The binder covers a largely helical surface of a TetR-like C-terminal domain-containing protein from an uncultured Microbacterium species, where aromatic and aliphatic side chains lie among several arginines. It is an 80-residue minibinder with three helices. All structures and binding effects here are model predictions, and experiments might show otherwise.

Target sequence: MADVIRSHVLEPMTAPSTDIRRQLIEIAMSILRLMQSEEGTFVLRMSSERQARQGVFERYLERVRDVIHSSNRSLVVAAIERGDLASDCDPDLLLHTITGSMLVSSLMAMAPEVACETADAEEYCGRVVDQVLRGSAPALTHADGEPSATV

Starting binder sequence: SEAKEFLKAAFAMISLFIKNAGNLTPDQLIEIIEAMMEFVEELAEEDDDEEVTEAVREIMQKLRKLLRRLRRIRKEEKES

This is the structural model for those sequences.
Amino acid sequence: MADVIRSHVLEPMTAPSTDIRRQLIEIAMSILRLMQSEEGTFVLRMSSERQARQGVFERYLERVRDVIHSSNRSLVVAAIERGDLASDCDPDLLLHTITGSMLVSSLMAMAPEVACETADAEEYCGRVVDQVLRGSAPALTHADGEPSATV
Amino acid sequence: SEAKEFLKAAFAMISLFIKNAGNLTPDQLIEIIEAMMEFVEELAEEDDDEEVTEAVREIMQKLRKLLRRLRRIRKEEKES
């Protein structure tokens, strides 16, 4: 286990993509994979139970989640700055929408069946991300004659 | 034991997140390692099992070495 952390530090990975769609799919995939693992199931069970060590473990989880959220948030902010996302996009809301839908899908006993006929987890994550990105696209110049009203 | 299960879960979660978060900074990695060390120390205080205590000591030694290396990397990056 410590070896995974050591490998990440000692053997730098190649530079990540700047493709925000791909980055968000990787984030969604990480949530899905965690929730399908024995470790993720244990964490969920421990969070729902009252045990002597629950408070210590929850503080640990909160610190780790905060670090991960900060890293993910930086990717979204960079995409907004590049113009890949709408300038009024809320990075926290975007991420909570994606991670929240992945959590709900995973908690349902039949998540793959709820994801329609796609058996490919990556394809499902792509559909979730694409639906969210349509709502976060940069604004197009509005055509005249639309009574969008300034209200 | 219950302590061993919590320890396994904590390491597995960090391992999974690190594999999927390829752009963590040295500062972010240091905070994760510090959080793990605090958890491991508090876990040992709540368990009288001699096997857990010995495992915790070995883990803490490895985490301290890793933390020192990360702190050196952070320092070198700021000086570059």

Each mutant carries several swaps in the binder and is compared with the parent sequence, the best design up to that point.

## Mutant 1: F11N, E38Y, F39T

In the starting binder, F11 touches target M1, E38 forms a salt bridge with target R63, and F39 lies against target V56, F57 and Y60. This variant is predicted to bind far worse and is dropped. It has no reliable bound structure, but replacing two phenylalanines with small polar residues plausibly removes too much hydrophobic surface.

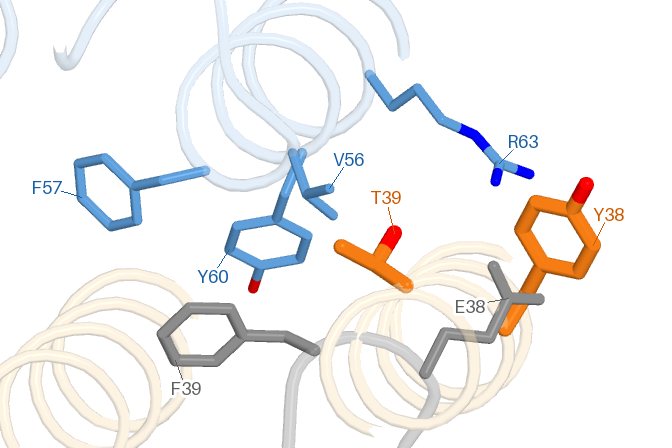
Binder swaps F39T and E38Y near target V56, F57, Y60 and R63, with old side chains gray, new ones orange and target residues blue. Only one of the repeated predictions is pictured each time, with dashes for its possible hydrogen bonds; only those that persist from model to model count as bonds in the text.

## Mutant 2: E38Q, F39H, L43Y

Binder E38 and F39 change again, along with L43, which rests against target R53. The swaps are expected to make binding much weaker, and the parent sequence stays. The binder cannot be placed with confidence. Histidine keeps a ring at position 39 but may be too polar for the hydrophobic patch there.

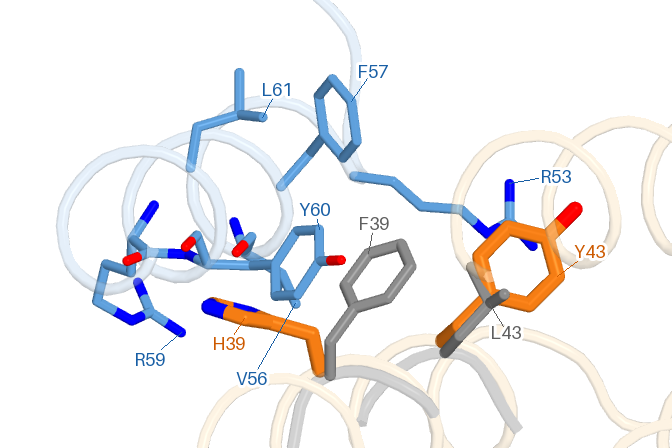
F39H and L43Y, overlaid on the parent's pose, near target R53, V56, F57 and Y60.

## Mutant 3: A35Y, E42Q, L70V

Binder A35 touches target Y60 and R63, E42 touches target V56 and pairs with R59, and L70 meets target V9. In silico, these swaps should lower affinity, so none is kept. Y35 retains the alanine's partners, but neutral Q42 loses the salt bridge and the shorter V70 no longer reaches V9. Either loss could contribute.

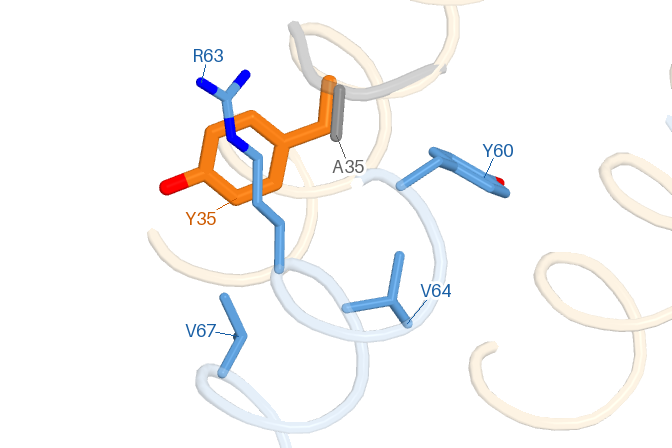
A35Y beside target Y60, R63, V64 and V67.

## Mutant 4: I32R, E38V, K62M

Binder I32 sits against target V67, E38 pairs with target R63, and K62 has no lasting target contact. The variant is predicted to lose much of its affinity and is discarded. No dependable complex emerges. A likely cost is R32, which brings positive charge to a hydrophobic site near R63 just as the neighbouring acid is removed.

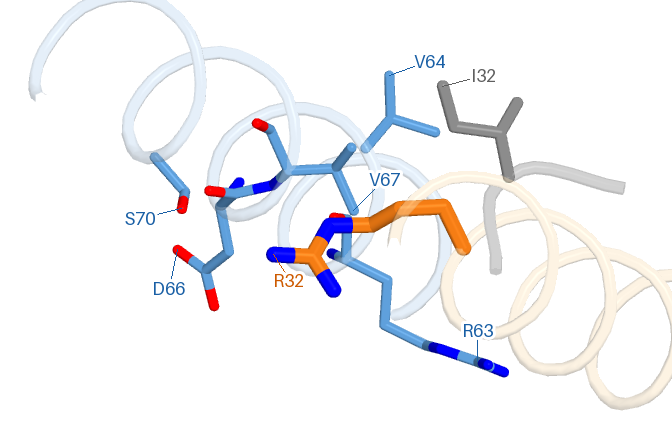
I32R, overlaid on the parent's pose, near target R63, V64 and V67.

## Mutant 5: A3E, A9T, F39I

Binder A3 grazes target R53, A9 fits against target F42 and F57, and F39 covers target V56, F57 and Y60. This variant is modelled to bind far worse and is set aside. Its placement is uncertain. Threonine and isoleucine both branch at the beta carbon, which may suit these closely fitted helical positions poorly.

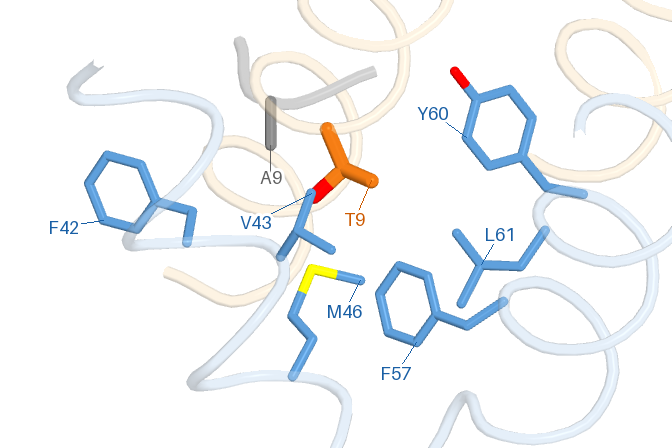
A9T among target F42, V43, M46 and F57.

## Mutant 6: A3Y, N20R, L43K

Binder A3 and L43 both border target R53, and N20 touches target S30. The swaps make no clear difference to predicted binding, so the parent sequence stands. Y3 finds no stable partner, K43 only brushes target V56, and R20 adds contact with target R33, whose charge it shares. Binder E2 loses its salt bridge to R53, which suggests that this pair is dispensable.

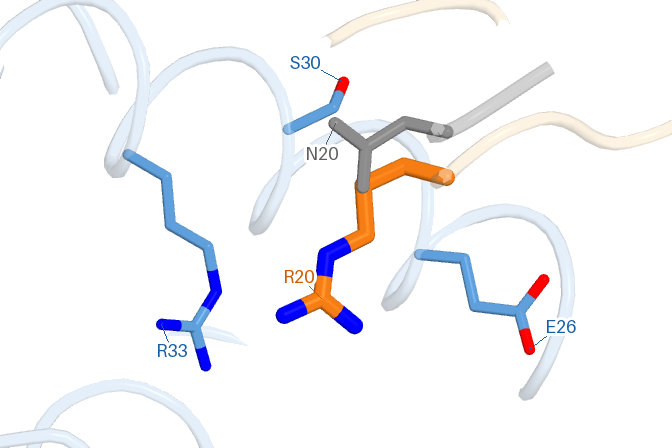
N20R near target E26, S30 and R33.

## Mutant 7: E5D, E38T, E46D

Binder E5 touches target F42, E38 pairs with target R63, and E46 has a backbone hydrogen bond with target R53. In silico, the swaps should leave affinity about the same, and they are not adopted. D5 and D46 preserve their contacts, while T38 gives up the salt bridge. Its loss alone is therefore unlikely to explain the earlier large drops.

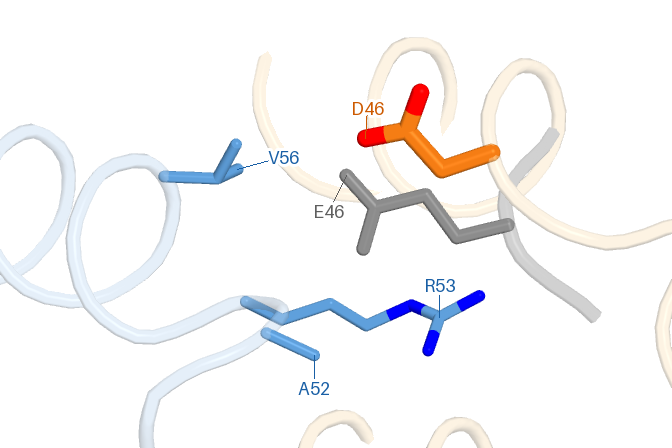
E46D beside target A52, R53 and V56.

## Mutant 8: K8E, E38D, E42D

Binder K8 has no persistent target contact, whereas E38 and E42 pair with target R63 and R59 respectively. The variant is expected to lose affinity and is not kept. E8 remains unengaged and D38 still reaches R63. D42 leaves target V56 and R59 to hydrogen-bond with Y60, while binder A10 loses its hold on Y60. The shorter acid may fit this site less well.

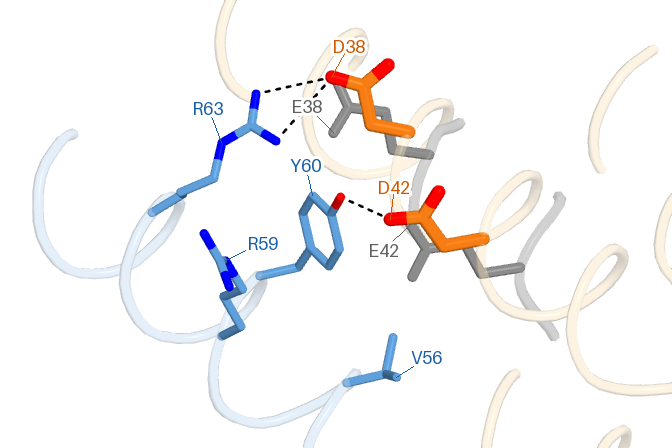
E42D and E38D near target V56, R59, Y60 and R63.

## Mutant 9: G22P, N23F, F39M

In the binder's first loop, G22 lightly contacts target H8 and M13, and N23 skims target P16, S71 and L75. Binder F39 lies on target V56, F57 and Y60. This variant is predicted to bind better and becomes the parent sequence.

F23 nestles among target P16, Q23, E26, I27 and L75 and makes a backbone hydrogen bond with S71. Filling this largely nonpolar site is the likeliest gain, although no swap is tested alone. P22 makes little contact but may stiffen the loop, and flexible, hydrophobic M39 keeps F57 and Y60 covered.

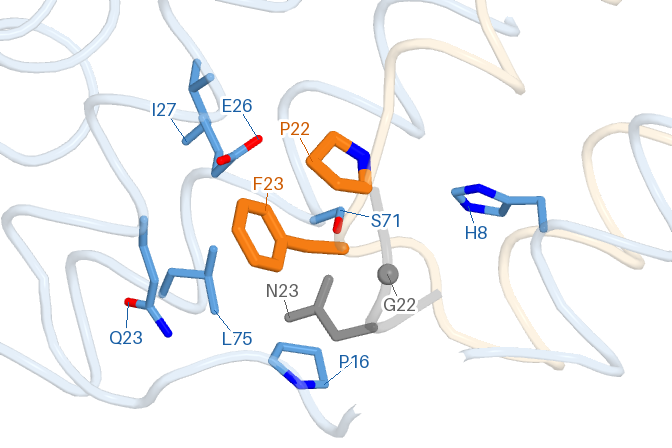
N23F and G22P near target H8, P16, Q23, E26, I27, S71 and L75.

## Mutant 10: K19E, N20T, A35L

Binder K19 grazes target V4 and H8, N20 has a backbone hydrogen bond with target S30, and A35 now only brushes target Y60 and R63. The swaps leave computed binding much as it was and are not retained. E19 hydrogen-bonds to the backbone of target M1, and L35 presses against Y60, R63 and V64, but T20 loses the bond to S30. These changes may offset one another.

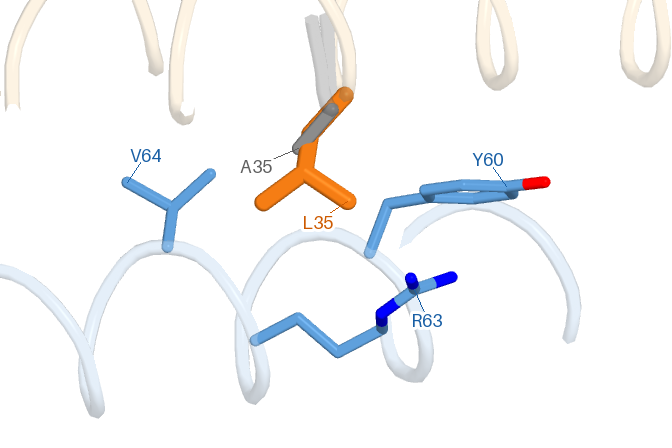
A35L beside target Y60, R63 and V64.

## Mutant 11: E2L, A35G, E42R

Binder E2 lightly touches target R50, and A35 skims target Y60 and R63. Binder E42 contacts target V56, pairs with R59 and hydrogen-bonds to Y60. In silico, the swaps should reduce affinity, so the parent sequence stays. L2 has no regular partner, and R42 faces R59 with a positive charge, probably turning attraction into repulsion. G35 keeps its light contacts but may weaken the helix.

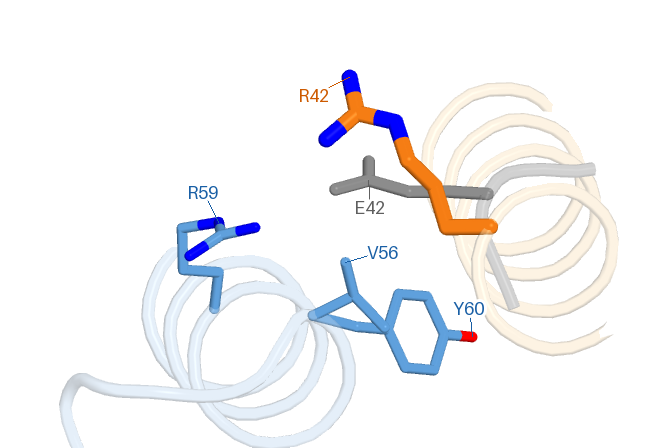
E42R near target V56, R59 and Y60.

## Mutant 12: N20D, F23D, I32M

Binder N20 touches target S30, F23 fills the site between target P16, I27 and L75, and I32 meets target V64 and V67. The variant is predicted to lose affinity and is dropped. D20 gains a salt bridge with target R33 and M32 trades V64 for I68, but D23 retains only P16. The new ion pair apparently cannot make up for the lost ring, supporting a role for F23.

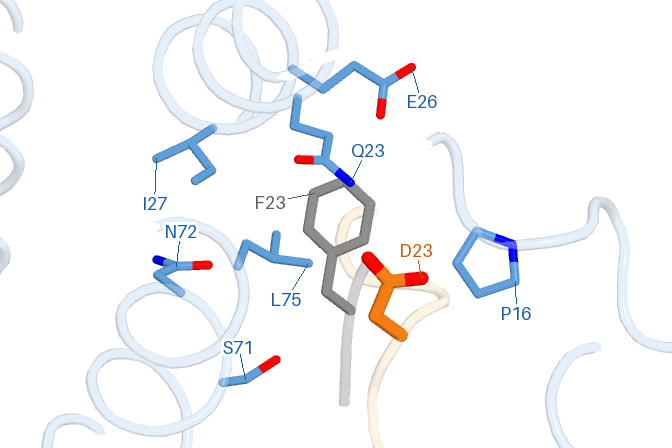
F23D near target P16, Q23, E26, I27, S71 and L75.

## Mutant 13: I33M, A35M, L43M

Binder I33 grazes target I5, A35 skims target Y60 and R63, and L43 rests on target R53 and V56. This variant is expected to bind about as well and is not carried forward. On the target, M33 reaches M1, M35 meets R63, V64 and V67, and M43 adds F57. Binder M13 and N20 lose contacts, so the extra reach may bring no net benefit.

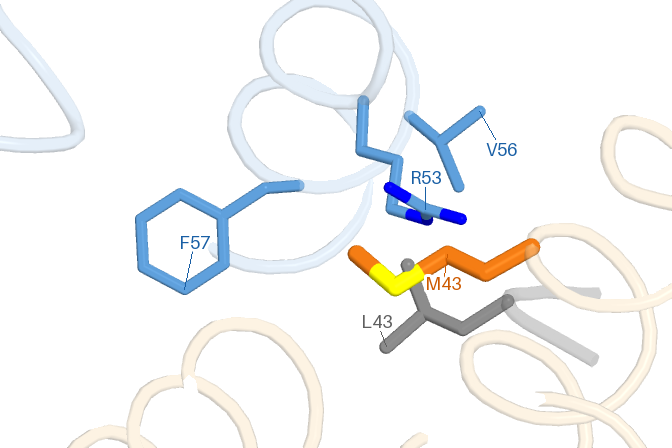
L43M beside target R53, V56 and F57.

## Mutant 14: S15A, I32N, M39R

Binder S15 lightly contacts target M1 and V4, I32 lies against target V64 and V67, and M39 covers target F57 and Y60. The swaps make predicted binding far weaker and are discarded. No trustworthy bound arrangement is found. As in mutant 4, polar or charged groups at hydrophobic contact sites are the probable cause.

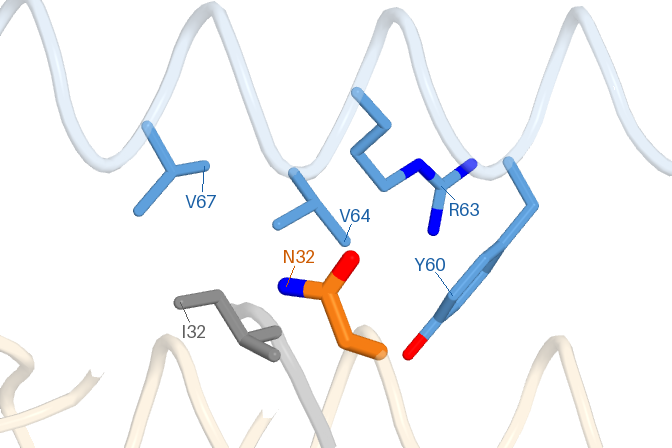
I32N near target Y60, R63, V64 and V67.

## Mutant 15: F6M, S15V, N20H

Binder F6 sits among target M46, R53, Q54 and F57, S15 grazes target M1 and V4, and N20 bonds to target S30. In silico, these swaps should lower affinity, and none is kept. H20 preserves the bond and adds target R33, V15 has no lasting contact, and M6 only brushes M46 and R53. Methionine seems unable to fill the space of the phenyl ring.

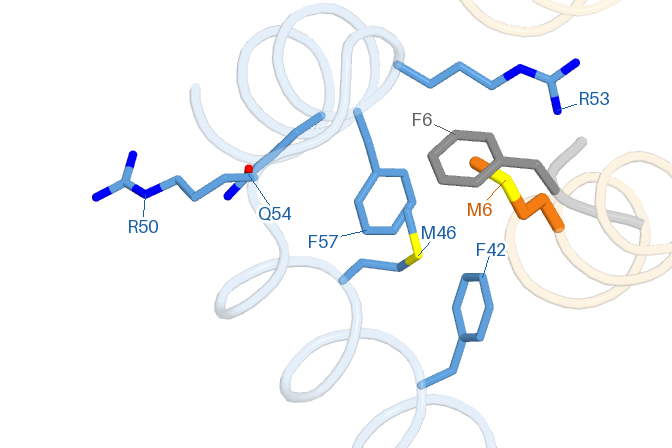
F6M among target M46, R53, Q54 and F57.

## Mutant 16: A10L, P22K, L29K

Binder A10 touches target F57, P22 skims target H8 and E26, and L29 rests on H8. The variant is predicted to keep roughly the affinity of the parent sequence, which stays. The binder shifts on the target, and L10 is left without a partner. K22 pairs with E26, and K29 hydrogen-bonds to the backbone of target V9 and E11. These polar gains may balance the lost nonpolar contacts.

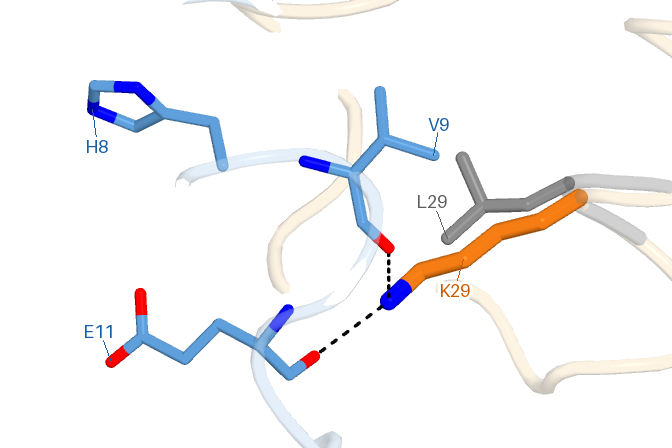
L29K near target H8, V9 and E11.

## Mutant 17: F6Y, I14F, L24I

Binder F6 contacts target M46, R53, Q54 and F57, I14 touches target F57 and V64, and L24 meets target I68. This variant is modelled to bind worse and is set aside. Y6 exchanges R53 for target Q51, F14 touches target M1 instead of its former partners, and I24 loses I68. Binder A10 and M13 also lose F57, suggesting that the larger rings disturb the first helix's fit.

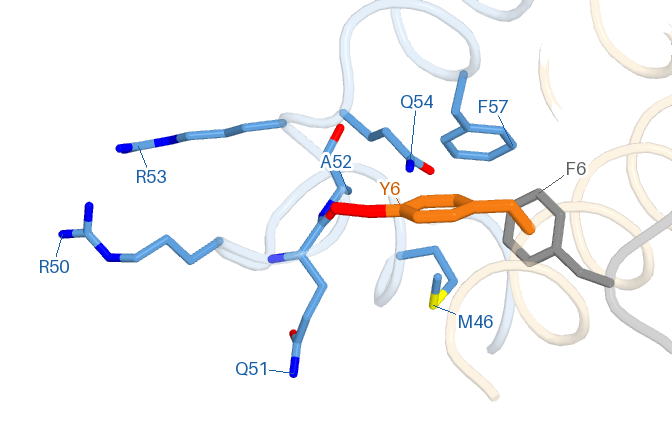
F6Y among target M46, Q51, R53, Q54 and F57.

## Mutant 18: K19E, A21D, M36H

Binder K19 grazes target V4 and H8, A21 touches target I68 and has a backbone hydrogen bond with H8, and M36 contacts target M1. The swaps are predicted to make binding stronger, and all three enter the parent sequence.

H36 lies against target Y60 and hydrogen-bonds to it, as suits a polar ring beside a tyrosine. E19 and D21 make only slight contact, though their negative charge may complement this arginine-rich surface. K19E also appears in mutant 10, which shows no gain, so H36 is a plausible but unproven source of the improvement.

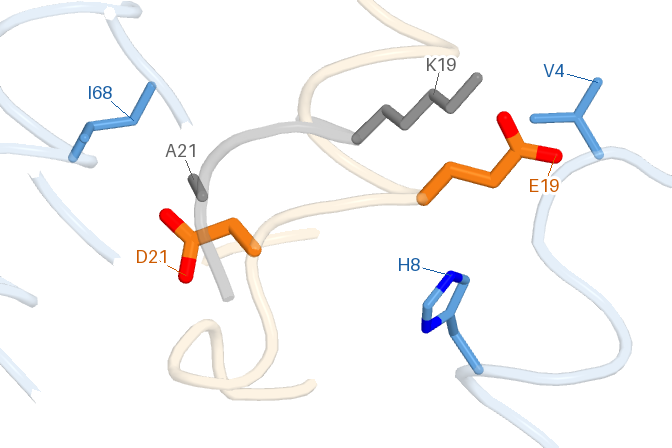
K19E and A21D near target V4, H8 and I68.

## Mutant 19: I14V, E42D, E46D

Binder I14 now brushes target Y60, E42 touches target V56 and pairs with R59, and E46 grazes target R53. In silico, these swaps should weaken affinity, so the parent sequence stands. V14 contacts Y60, both aspartates keep their partners, and binder I18 loses target I5. With the R59 salt bridge intact, the contacts do not clearly explain the decline.

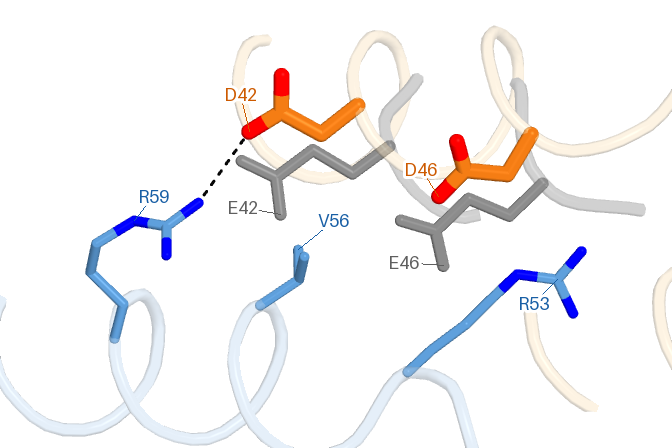
E42D and E46D near target R53, V56 and R59.

## The final design

The best design overall is mutant 18, which differs from the start by K19E, A21D, G22P, N23F, M36H and F39M. It is predicted to bind far better than the starting binder, and its interface is modelled with confidence.

Final binder sequence: SEAKEFLKAAFAMISLFIENDPFLTPDQLIEIIEAHMEMVEELAEEDDDEEVTEAVREIMQKLRKLLRRLRRIRKEEKES

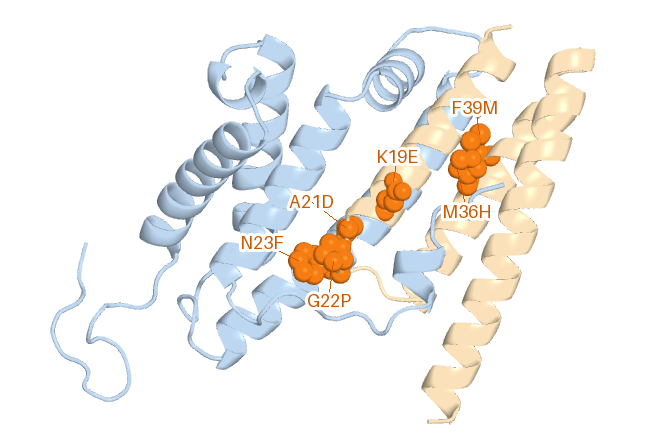
The final complex, with the target pale blue, the binder pale orange and side chains that differ from the start as orange spheres.

The predictions favor a hydrophobic centre, with binder F6, M13, F17, I32 and M39 covering target L34, V43, M46, F57, Y60, V67 and I68. They favor phenylalanine at binder position 6, isoleucine at 14 and 32, and methionine or phenylalanine at 39. Both improvements add a ring to the interface: F23 in the site lined by target P16, I27 and L75, and H36 with its hydrogen bond to target Y60.

At the edge, binder acids meet target R53, R59 and R63. Glutamate at binder position 42 appears most worth keeping, since every mutant that replaces it is predicted to bind worse, whereas the salt bridge from 38 can be spared. Positions 20, 35 and 43 tolerate some variety without clear gain.

Because the swaps come in groups, each preference is an inference. The predictions argue most strongly against polar or charged side chains at binder positions 32 and 39, and also against an acid at 23 or a positive charge facing target R59.